# Side-chain replacements in a nanobody against a DUF1266 protein

A tyrosine sits on a loop of the target, a DUF1266 domain-containing protein from Streptococcus, beside a helical patch of leucines. The starting nanobody met this ring with all three of its CDR loops. All structures and outcomes here were predicted by computation, and none was measured.

Target sequence: MKDIRSGEANIDDQAVYDDIVHNLIAHYQYTDVELGKIQTLKAWNYDRLVNLLRYAYVAKYISEQEMWTAIDQAIVGAKRHYHNWRQYFAAVLLGRSLGWGGDFESNRIVAMKLLNNPNSIYKQYPF

Starting nanobody: DVQLQASGGGSVQAGGSLRLSCVASQNIYNIEIMGWYRQVPGSQRERVALILLGLIYYAGSVEGRFTISRDNAKNSIYLQMNNLKPEDSAVYYCRAYYGRDYWGQGTQVTVSS

This is the structural model for those sequences.
Amino acid sequence: MKDIRSGEANIDDQAVYDDIVHNLIAHYQYTDVELGKIQTLKAWNYDRLVNLLRYAYVAKYISEQEMWTAIDQAIVGAKRHYHNWRQYFAAVLLGRSLGWGGDFESNRIVAMKLLNNPNSIYKQYPF
Amino acid sequence: DVQLQASGGGSVQAGGSLRLSCVASQNIYNIEIMGWYRQVPGSQRERVALILLGLIYYAGSVEGRFTISRDNAKNSIYLQMNNLKPEDSAVYYCRAYYGRDYWGQGTQVTVSS
């Protein structure tokens, strides 16, 4: 996993990262200090897995029980790296700049899905 | 678009082994879901084995006997089938998800008593 904080990230990745930081501070009341406490961007990998599991259930690749079992395990794994959902969601958005060789979704759409979605699956999991 | 081509089927006696191969038309590194399904005439296709990122699922009837694997260098997934039984006889299909659902052509497996 690339570590943008080391300063070795691709320039296109840095521009996306900076835009996400700007939007988090400007529109979601994050602070630079708060964001500086994030030590890993693995949240992106966890969120990608959670969303794929939901799709796989809807598309009938897996059962509902298989989906929830795997989501439960993913949430346990995520909680080892983060202290609250606010930190996790910021790390998801920041980790997108290190996605698989490209950005597939606008940061605006993803931020709305993570931060403003009343139907978020994460609401079933108190931190 | 992803094209999938399954092969490796054939006839074998009960207790024998076969290895199915599925070759993708593009690099499988980024393919999120891959798997093997099987169908006997008059029945629905059933999941045999599935890789979902790092998670692996097997049908209960094949667990311990079948192994799914991938080889990114050859753009292939495999199904190693050991200790075959007559009830394993079916047309086997590979399946992949990469933005949408893709199915390979089937390969016939026939297990005789």

Numbering runs sequentially along each chain, with no antibody scheme. Each candidate was made from the best design so far, called the parent, and compared with it.

## Tyr57→Leu and Arg95→Ser

The binder's Tyr57, in CDR2, lay against target Ile62 and Glu66, while Arg95, in CDR3, rested on the target's loop tyrosine, Tyr61. Predicted affinity following these replacements fell sharply relative to the parent. No reliable complex emerged. Both side chains became smaller, which may have left too little surface against the target.

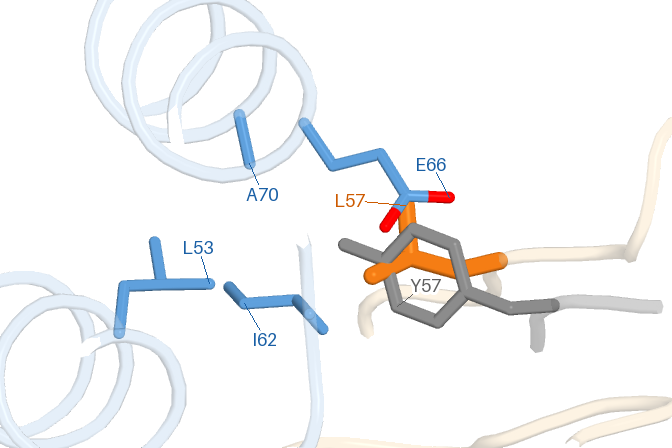
Binder Tyr57→Leu beside target Leu53, Ile62, Glu66 and Ala70, with the old side chain gray, the new one orange and target residues blue. Dashes in these pictures mark polar contacts in a single prediction; some don't hold up in repeat predictions, and the text doesn't count them.

## Leu50→Phe, Leu52→Thr and Tyr57→Phe

In CDR2, Leu50 touched target Tyr61, Leu52 touched target Leu52 and Leu53, and Tyr57 covered target Ile62 and Glu66. This candidate was predicted to lose much of its affinity. Its placement was uncertain, so contacts could not explain the loss, though a small polar threonine plausibly suited the leucine patch poorly.

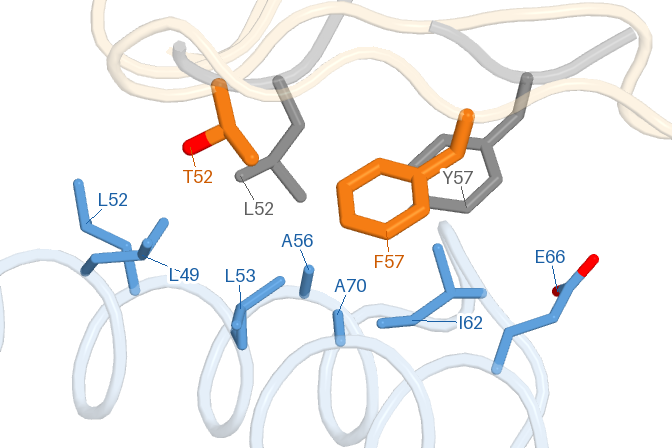
Binder Tyr57→Phe and Leu52→Thr with target Leu52, Leu53, Ile62 and Glu66.

## Glu32→Asp, Leu52→Phe and Leu55→Thr

The binder's Glu32, in CDR1, leaned on target Leu52. Binder Leu52 met target Leu52 and Leu53, and binder Leu55 grazed target Leu49, Leu53 and Ala70. With these replacements included, the binder was expected to underperform the parent badly. The model settled on no dependable arrangement. A rigid ring at position 52 may have crowded the helix, but it was not tested alone.

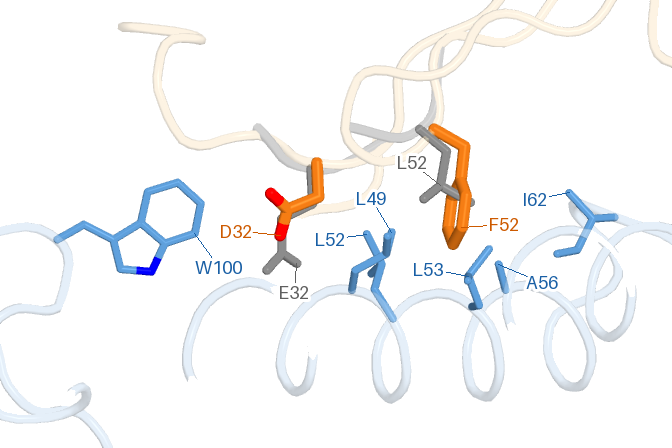
Binder Leu52→Phe and Glu32→Asp, overlaid on the parent's pose, near target Leu49, Leu52, Leu53 and Ile62.

## Leu53→Ile, Ala96→Tyr and Tyr97→Phe

Binder Leu53 sat against target Leu49 and Leu52. In CDR3, Ala96 brushed target Tyr61, and Tyr97 contacted target Tyr55 and Tyr61. Computed affinity dropped steeply, and the nanobody could not be placed with confidence. One possibility is that a tyrosine had no room where alanine had been.

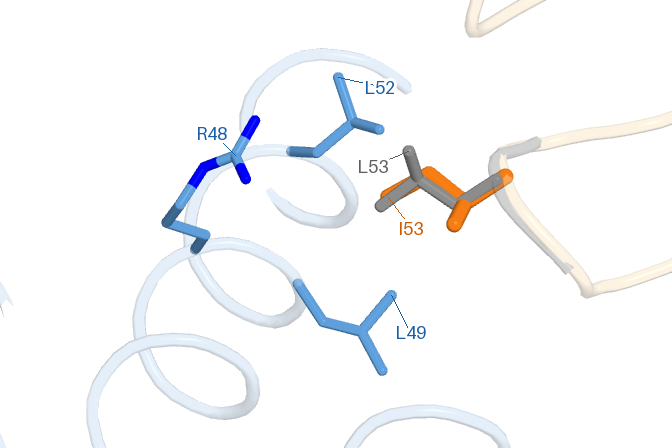
Binder Leu53→Ile with target Arg48, Leu49 and Leu52.

## Tyr57→Phe and Tyr97→Phe

Each replacement removed a hydroxyl and kept a ring. Binder Tyr57 had touched target Ile62 and Glu66, and binder Tyr97 had touched target Tyr55 and Tyr61. The candidate was predicted to gain affinity and became the parent.

Phe57 kept its neighbours and also reached target Ala70, while Phe97 retained only target Tyr55. A wholly nonpolar ring may have fitted better between Ile62 and Ala70, although the credit belongs to the pair. Both replacements had appeared in unsuccessful candidates, suggesting that their companions had caused those losses.

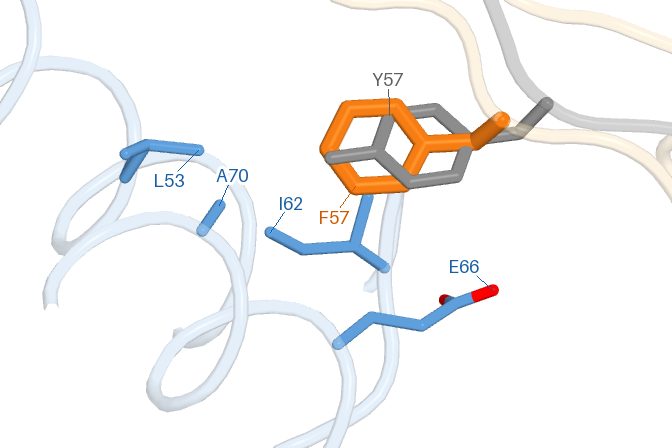
Binder Tyr57→Phe with target Leu53, Ile62, Glu66 and Ala70.

## Phe57→Leu and Phe97→Leu

Binder Phe57 spanned target Ile62, Glu66 and Ala70, and Phe97 lay on target Tyr55. With both leucines included, the binder was predicted to fall far behind the parent.

Leu97 touched both target tyrosines, but Leu57 only skimmed Ile62, and binder Leu52 lost target Leu53. The damage thus seemed to centre on CDR2, where leucine probably could not cover the same breadth as a ring.

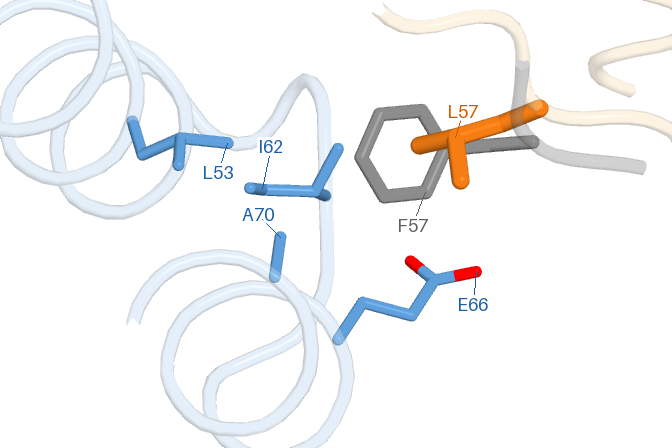
Binder Phe57→Leu with target Leu53, Ile62, Glu66 and Ala70.

## Leu55→Ala and Asp101→Asn

In this parent, binder Leu55 rested on target Leu49 and Leu53, and Asp101, in CDR3, hydrogen-bonded to target Tyr61. Modelled affinity decreased greatly.

Ala55 hardly reached Leu49, and Asn101 lost the hydrogen bond. Binder Phe57 picked up target Leu53, but binder Glu32 left target Leu52. Thinner hydrophobic cover and the loss of a charged partner for Tyr61 could each have contributed.

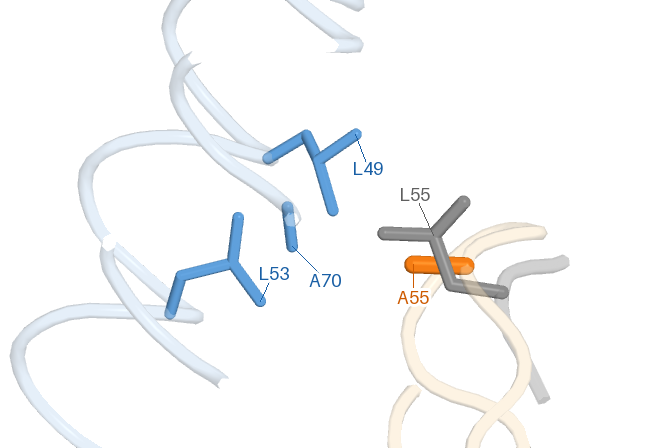
Binder Leu55→Ala with target Leu49, Leu53 and Ala70.

## Leu52→Ile and Asp101→Tyr

Binder Leu52 lay on target Leu52 and Leu53, while Asp101 supplied the hydrogen bond to target Tyr61. This candidate was predicted to lose affinity heavily, and no trustworthy complex was found. Exchanging a small carboxylate for a bulky ring was the more drastic step, making it the likelier cause.

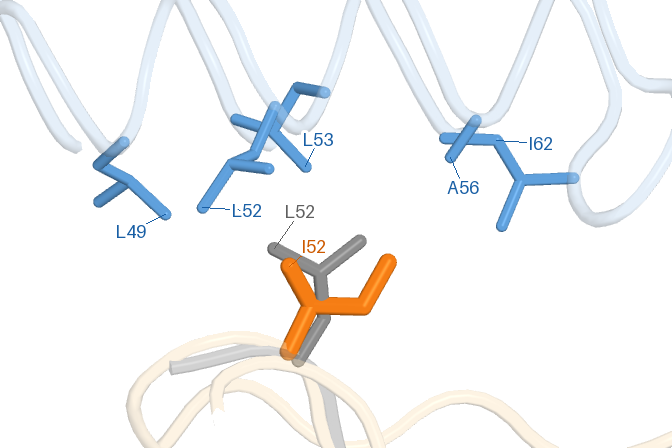
Binder Leu52→Ile with target Leu49, Leu52, Leu53, Ala56 and Ile62.

## Tyr29→His, Leu50→Ile and Leu52→Pro

The binder's Tyr29, in CDR1, had no lasting target contact. Its Leu50 touched target Tyr61, and its Leu52 touched target Leu52 and Leu53. Carrying these replacements, the binder was expected to trail the parent by a wide margin. Its position was unresolved. Proline lacks a backbone NH and restricts the chain, so it may have distorted CDR2.

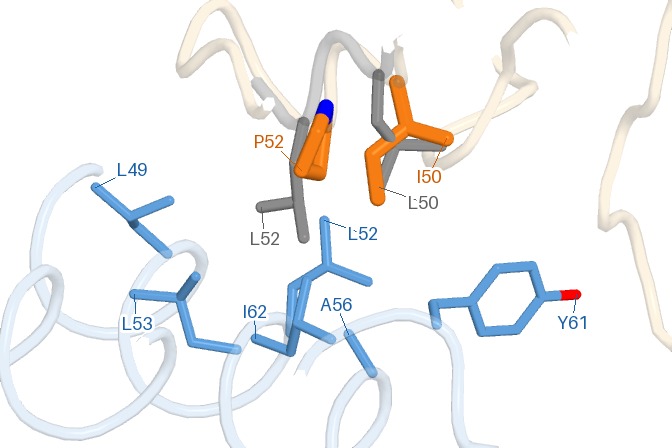
Binder Leu52→Pro and Leu50→Ile with target Leu52, Leu53, Tyr61 and Ile62.

## Leu52→Ile and Leu55→Val

Binder Leu52 contacted target Leu52 and Leu53, and binder Leu55 contacted target Leu49 and Leu53. Predicted affinity increased, and both replacements passed into the new parent.

Ile52 kept both leucines. Val55 held only Leu49, while binder Phe57 gained target Leu53. These compact, branched side chains may have let CDR2 settle more snugly while staying hydrophobic. The result also pointed to Tyr101 as the problem when Ile52 first appeared.

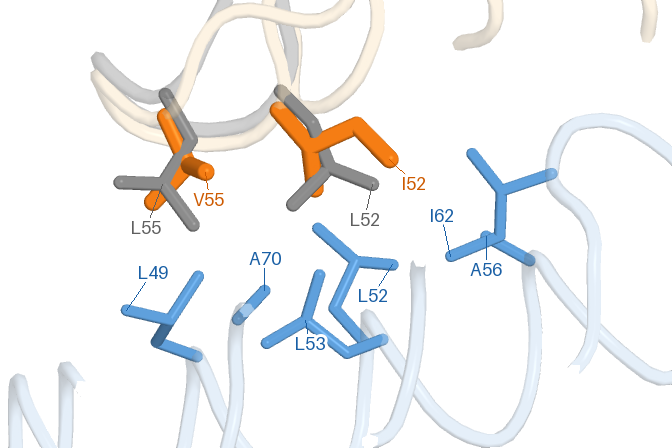
Binder Leu52→Ile and Leu55→Val with target Leu49, Leu52, Leu53 and Ile62.

## Ile28→Phe, Gly54→Phe and Phe97→Asp

Neither Ile28, in CDR1, nor Gly54, in CDR2, made steady contact with the target. Binder Phe97 lay against target Tyr55. The candidate was predicted to gain affinity, and it became the parent with all three replacements.

Phe54 extended the interface onto target Asn45, Tyr46 and Leu49. Asp97 nestled against target Tyr55 and Tyr61 and hydrogen-bonded to both, while binder Asp101 gave up its bond to Tyr61. Binder Ile52 also reached target Ile62, and Phe28 stayed out of contact. Tyrosine hydroxyls are good donors to a carboxylate, so those bonds and the added buried surface were both plausible sources of the gain.

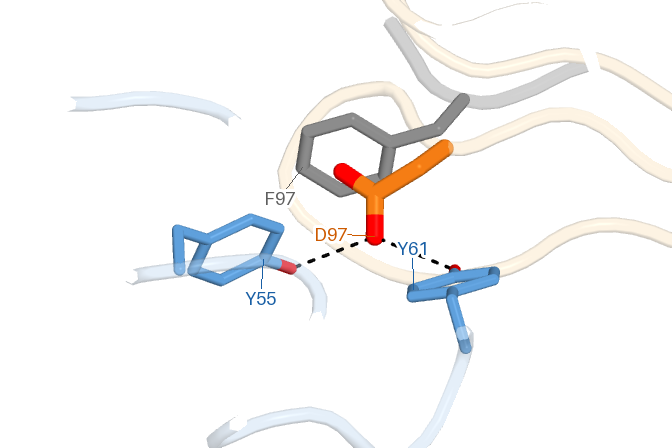
Binder Phe97→Asp with target Tyr55 and Tyr61.

## Ile33→Phe, Phe54→Val and Asp97→Tyr

Binder Ile33, in CDR1, touched target Tyr55 and Tyr61, the same pair that Asp97 bridged. Phe54 covered target Asn45, Tyr46 and Leu49. With these replacements, the binder was predicted to underperform the parent.

Phe33 added target Leu52 and Ala56, but binder Ile52 lost target Leu52 and Ile62. Val54 made no steady contact, and Tyr97 engaged only Tyr55, leaving binder Asp101 to bond with Tyr61 again. The broader reach at position 33 apparently did not repay these losses.

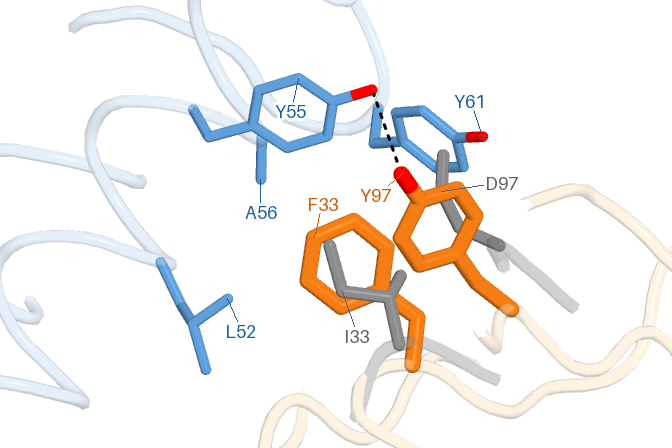
Binder Ile33→Phe and Asp97→Tyr with target Leu52, Tyr55, Ala56 and Tyr61.

## Leu53→Trp and Arg95→Trp

Binder Leu53 lay against target Arg48, Leu49 and Leu52, and Arg95 against target Tyr61. Computed affinity declined with the two tryptophans.

Trp95 still touched Tyr61, and binder Asp101 regained its bond there. Trp53 added target Asn45, but neighbouring Phe54 lost both Asn45 and Tyr46. The large indole may have displaced a useful neighbour.

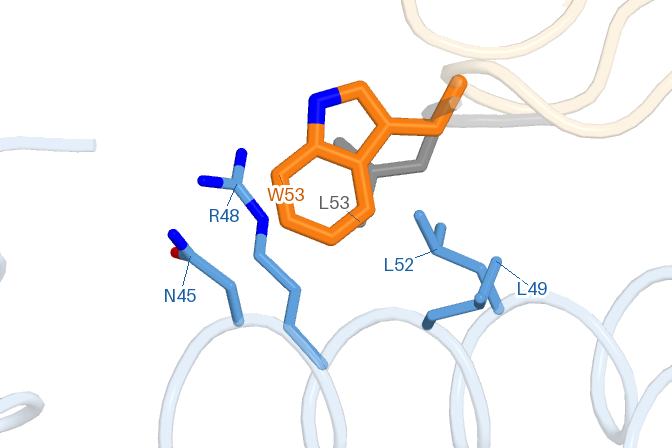
Binder Leu53→Trp with target Asn45, Arg48, Leu49 and Leu52.

## Leu50→Ser, Ile52→Trp and Asp97→Ile

Binder Leu50 touched target Tyr61, Ile52 sat among target Leu52, Leu53 and Ile62, and Asp97 bonded to both target tyrosines. The candidate was predicted to suffer a large loss of affinity, and it yielded no credible complex. Serine offered little to cover Tyr61, tryptophan was probably too large, and isoleucine could not accept hydrogen bonds. Any of these might have sufficed.

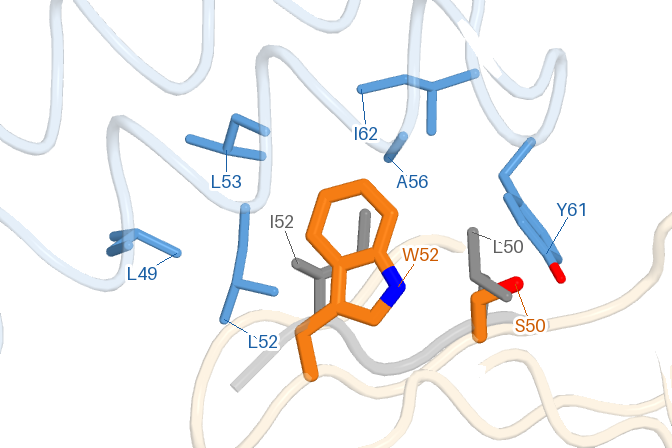
Binder Ile52→Trp and Leu50→Ser, overlaid on the parent's pose, near target Leu52, Leu53, Tyr61 and Ile62.

## Phe57→Asp and Arg95→Ile

Binder Phe57 now covered target Leu53, Ile62, Glu66 and Ala70, and Arg95 flanked target Tyr61. With this pair included, the binder was expected to fall well short of the parent. Its docking was unreliable. Aspartate would have brought a negative charge onto a largely hydrophobic patch beside Glu66, a likely mismatch, though Ile95 may have contributed.

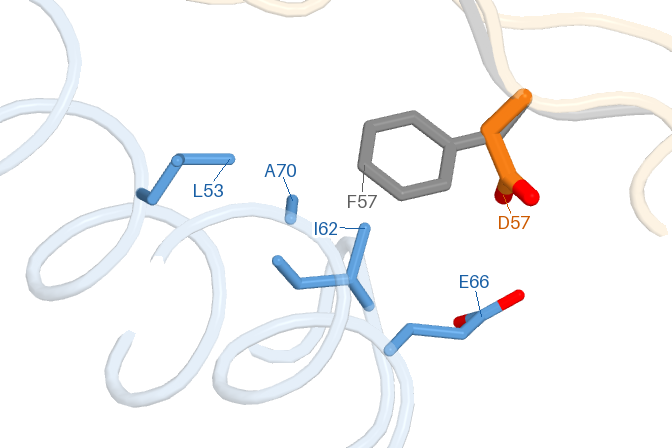
Binder Phe57→Asp, overlaid on the parent's pose, near target Leu53, Ile62, Glu66 and Ala70.

## Phe57→Val and Asp97→Glu

Binder Phe57 bridged target Leu53, Ile62, Glu66 and Ala70, while Asp97 hydrogen-bonded to target Tyr55 and Tyr61. Predicted affinity decreased relative to the parent.

Val57 kept only Ile62 and Glu66. Glu97 touched both tyrosines but bonded only to Tyr55, with binder Asp101 taking Tyr61. Target Leu52 traded binder Leu53 for binder Ile33. Valine was probably too small for its patch, and glutamate perhaps too long to meet both hydroxyls.

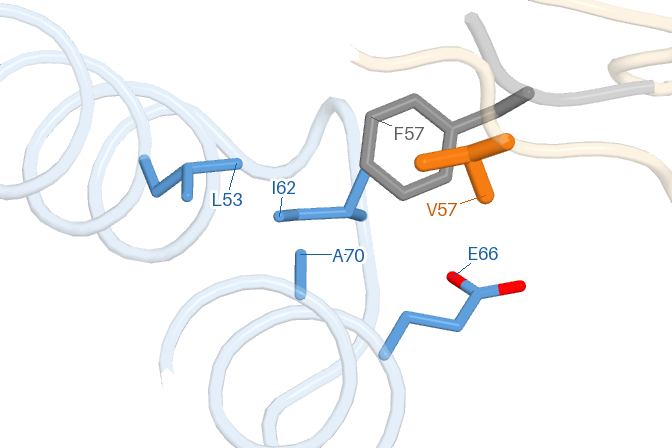
Binder Phe57→Val with target Leu53, Ile62, Glu66 and Ala70.

## What this target wants from a binder

The best design carried Ile28→Phe, Leu52→Ile, Gly54→Phe, Leu55→Val, Tyr57→Phe and Tyr97→Asp. It was predicted to bind far better than the starting nanobody, with a confidently modelled interface.

Final nanobody: DVQLQASGGGSVQAGGSLRLSCVASQNFYNIEIMGWYRQVPGSQRERVALIILFVIFYAGSVEGRFTISRDNAKNSIYLQMNNLKPEDSAVYYCRADYGRDYWGQGTQVTVSS

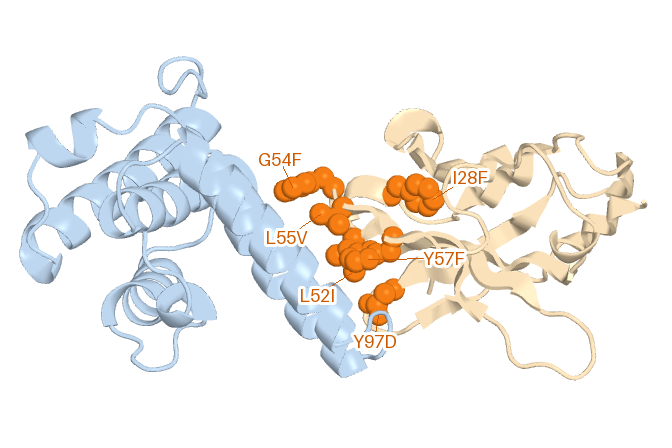
The whole final complex, with the target pale blue, the binder pale orange and side chains that differ from the start as orange spheres.

Around target Tyr61, the predictions favored enclosure by binder Ile33, Leu50 and Arg95, with a short carboxylate at position 97 bonding to both Tyr61 and Tyr55. The binder's framework Arg47, never varied, hydrogen-bonded to the Tyr61 backbone and formed a salt bridge with target Glu66. Binder Glu32 paired with target Arg48.

Over the target's leucine patch, the predictions favored a hydrophobic CDR2: medium-sized aliphatic side chains at positions 52, 53 and 55, with phenylalanines at 54, facing target Asn45, Tyr46 and Leu49, and at 57, facing target Leu53, Ile62, Glu66 and Ala70. Phe28 had no evident role at the interface.

The predictions disfavored candidates with a smaller or charged residue at binder position 57, a ring, proline or threonine at 52, tryptophan at 53, or alanine or threonine at 55. Every candidate that replaced Leu50, Arg95 or Asp101 also ranked lower. Because replacements always came in groups, these preferences are inferences from combinations.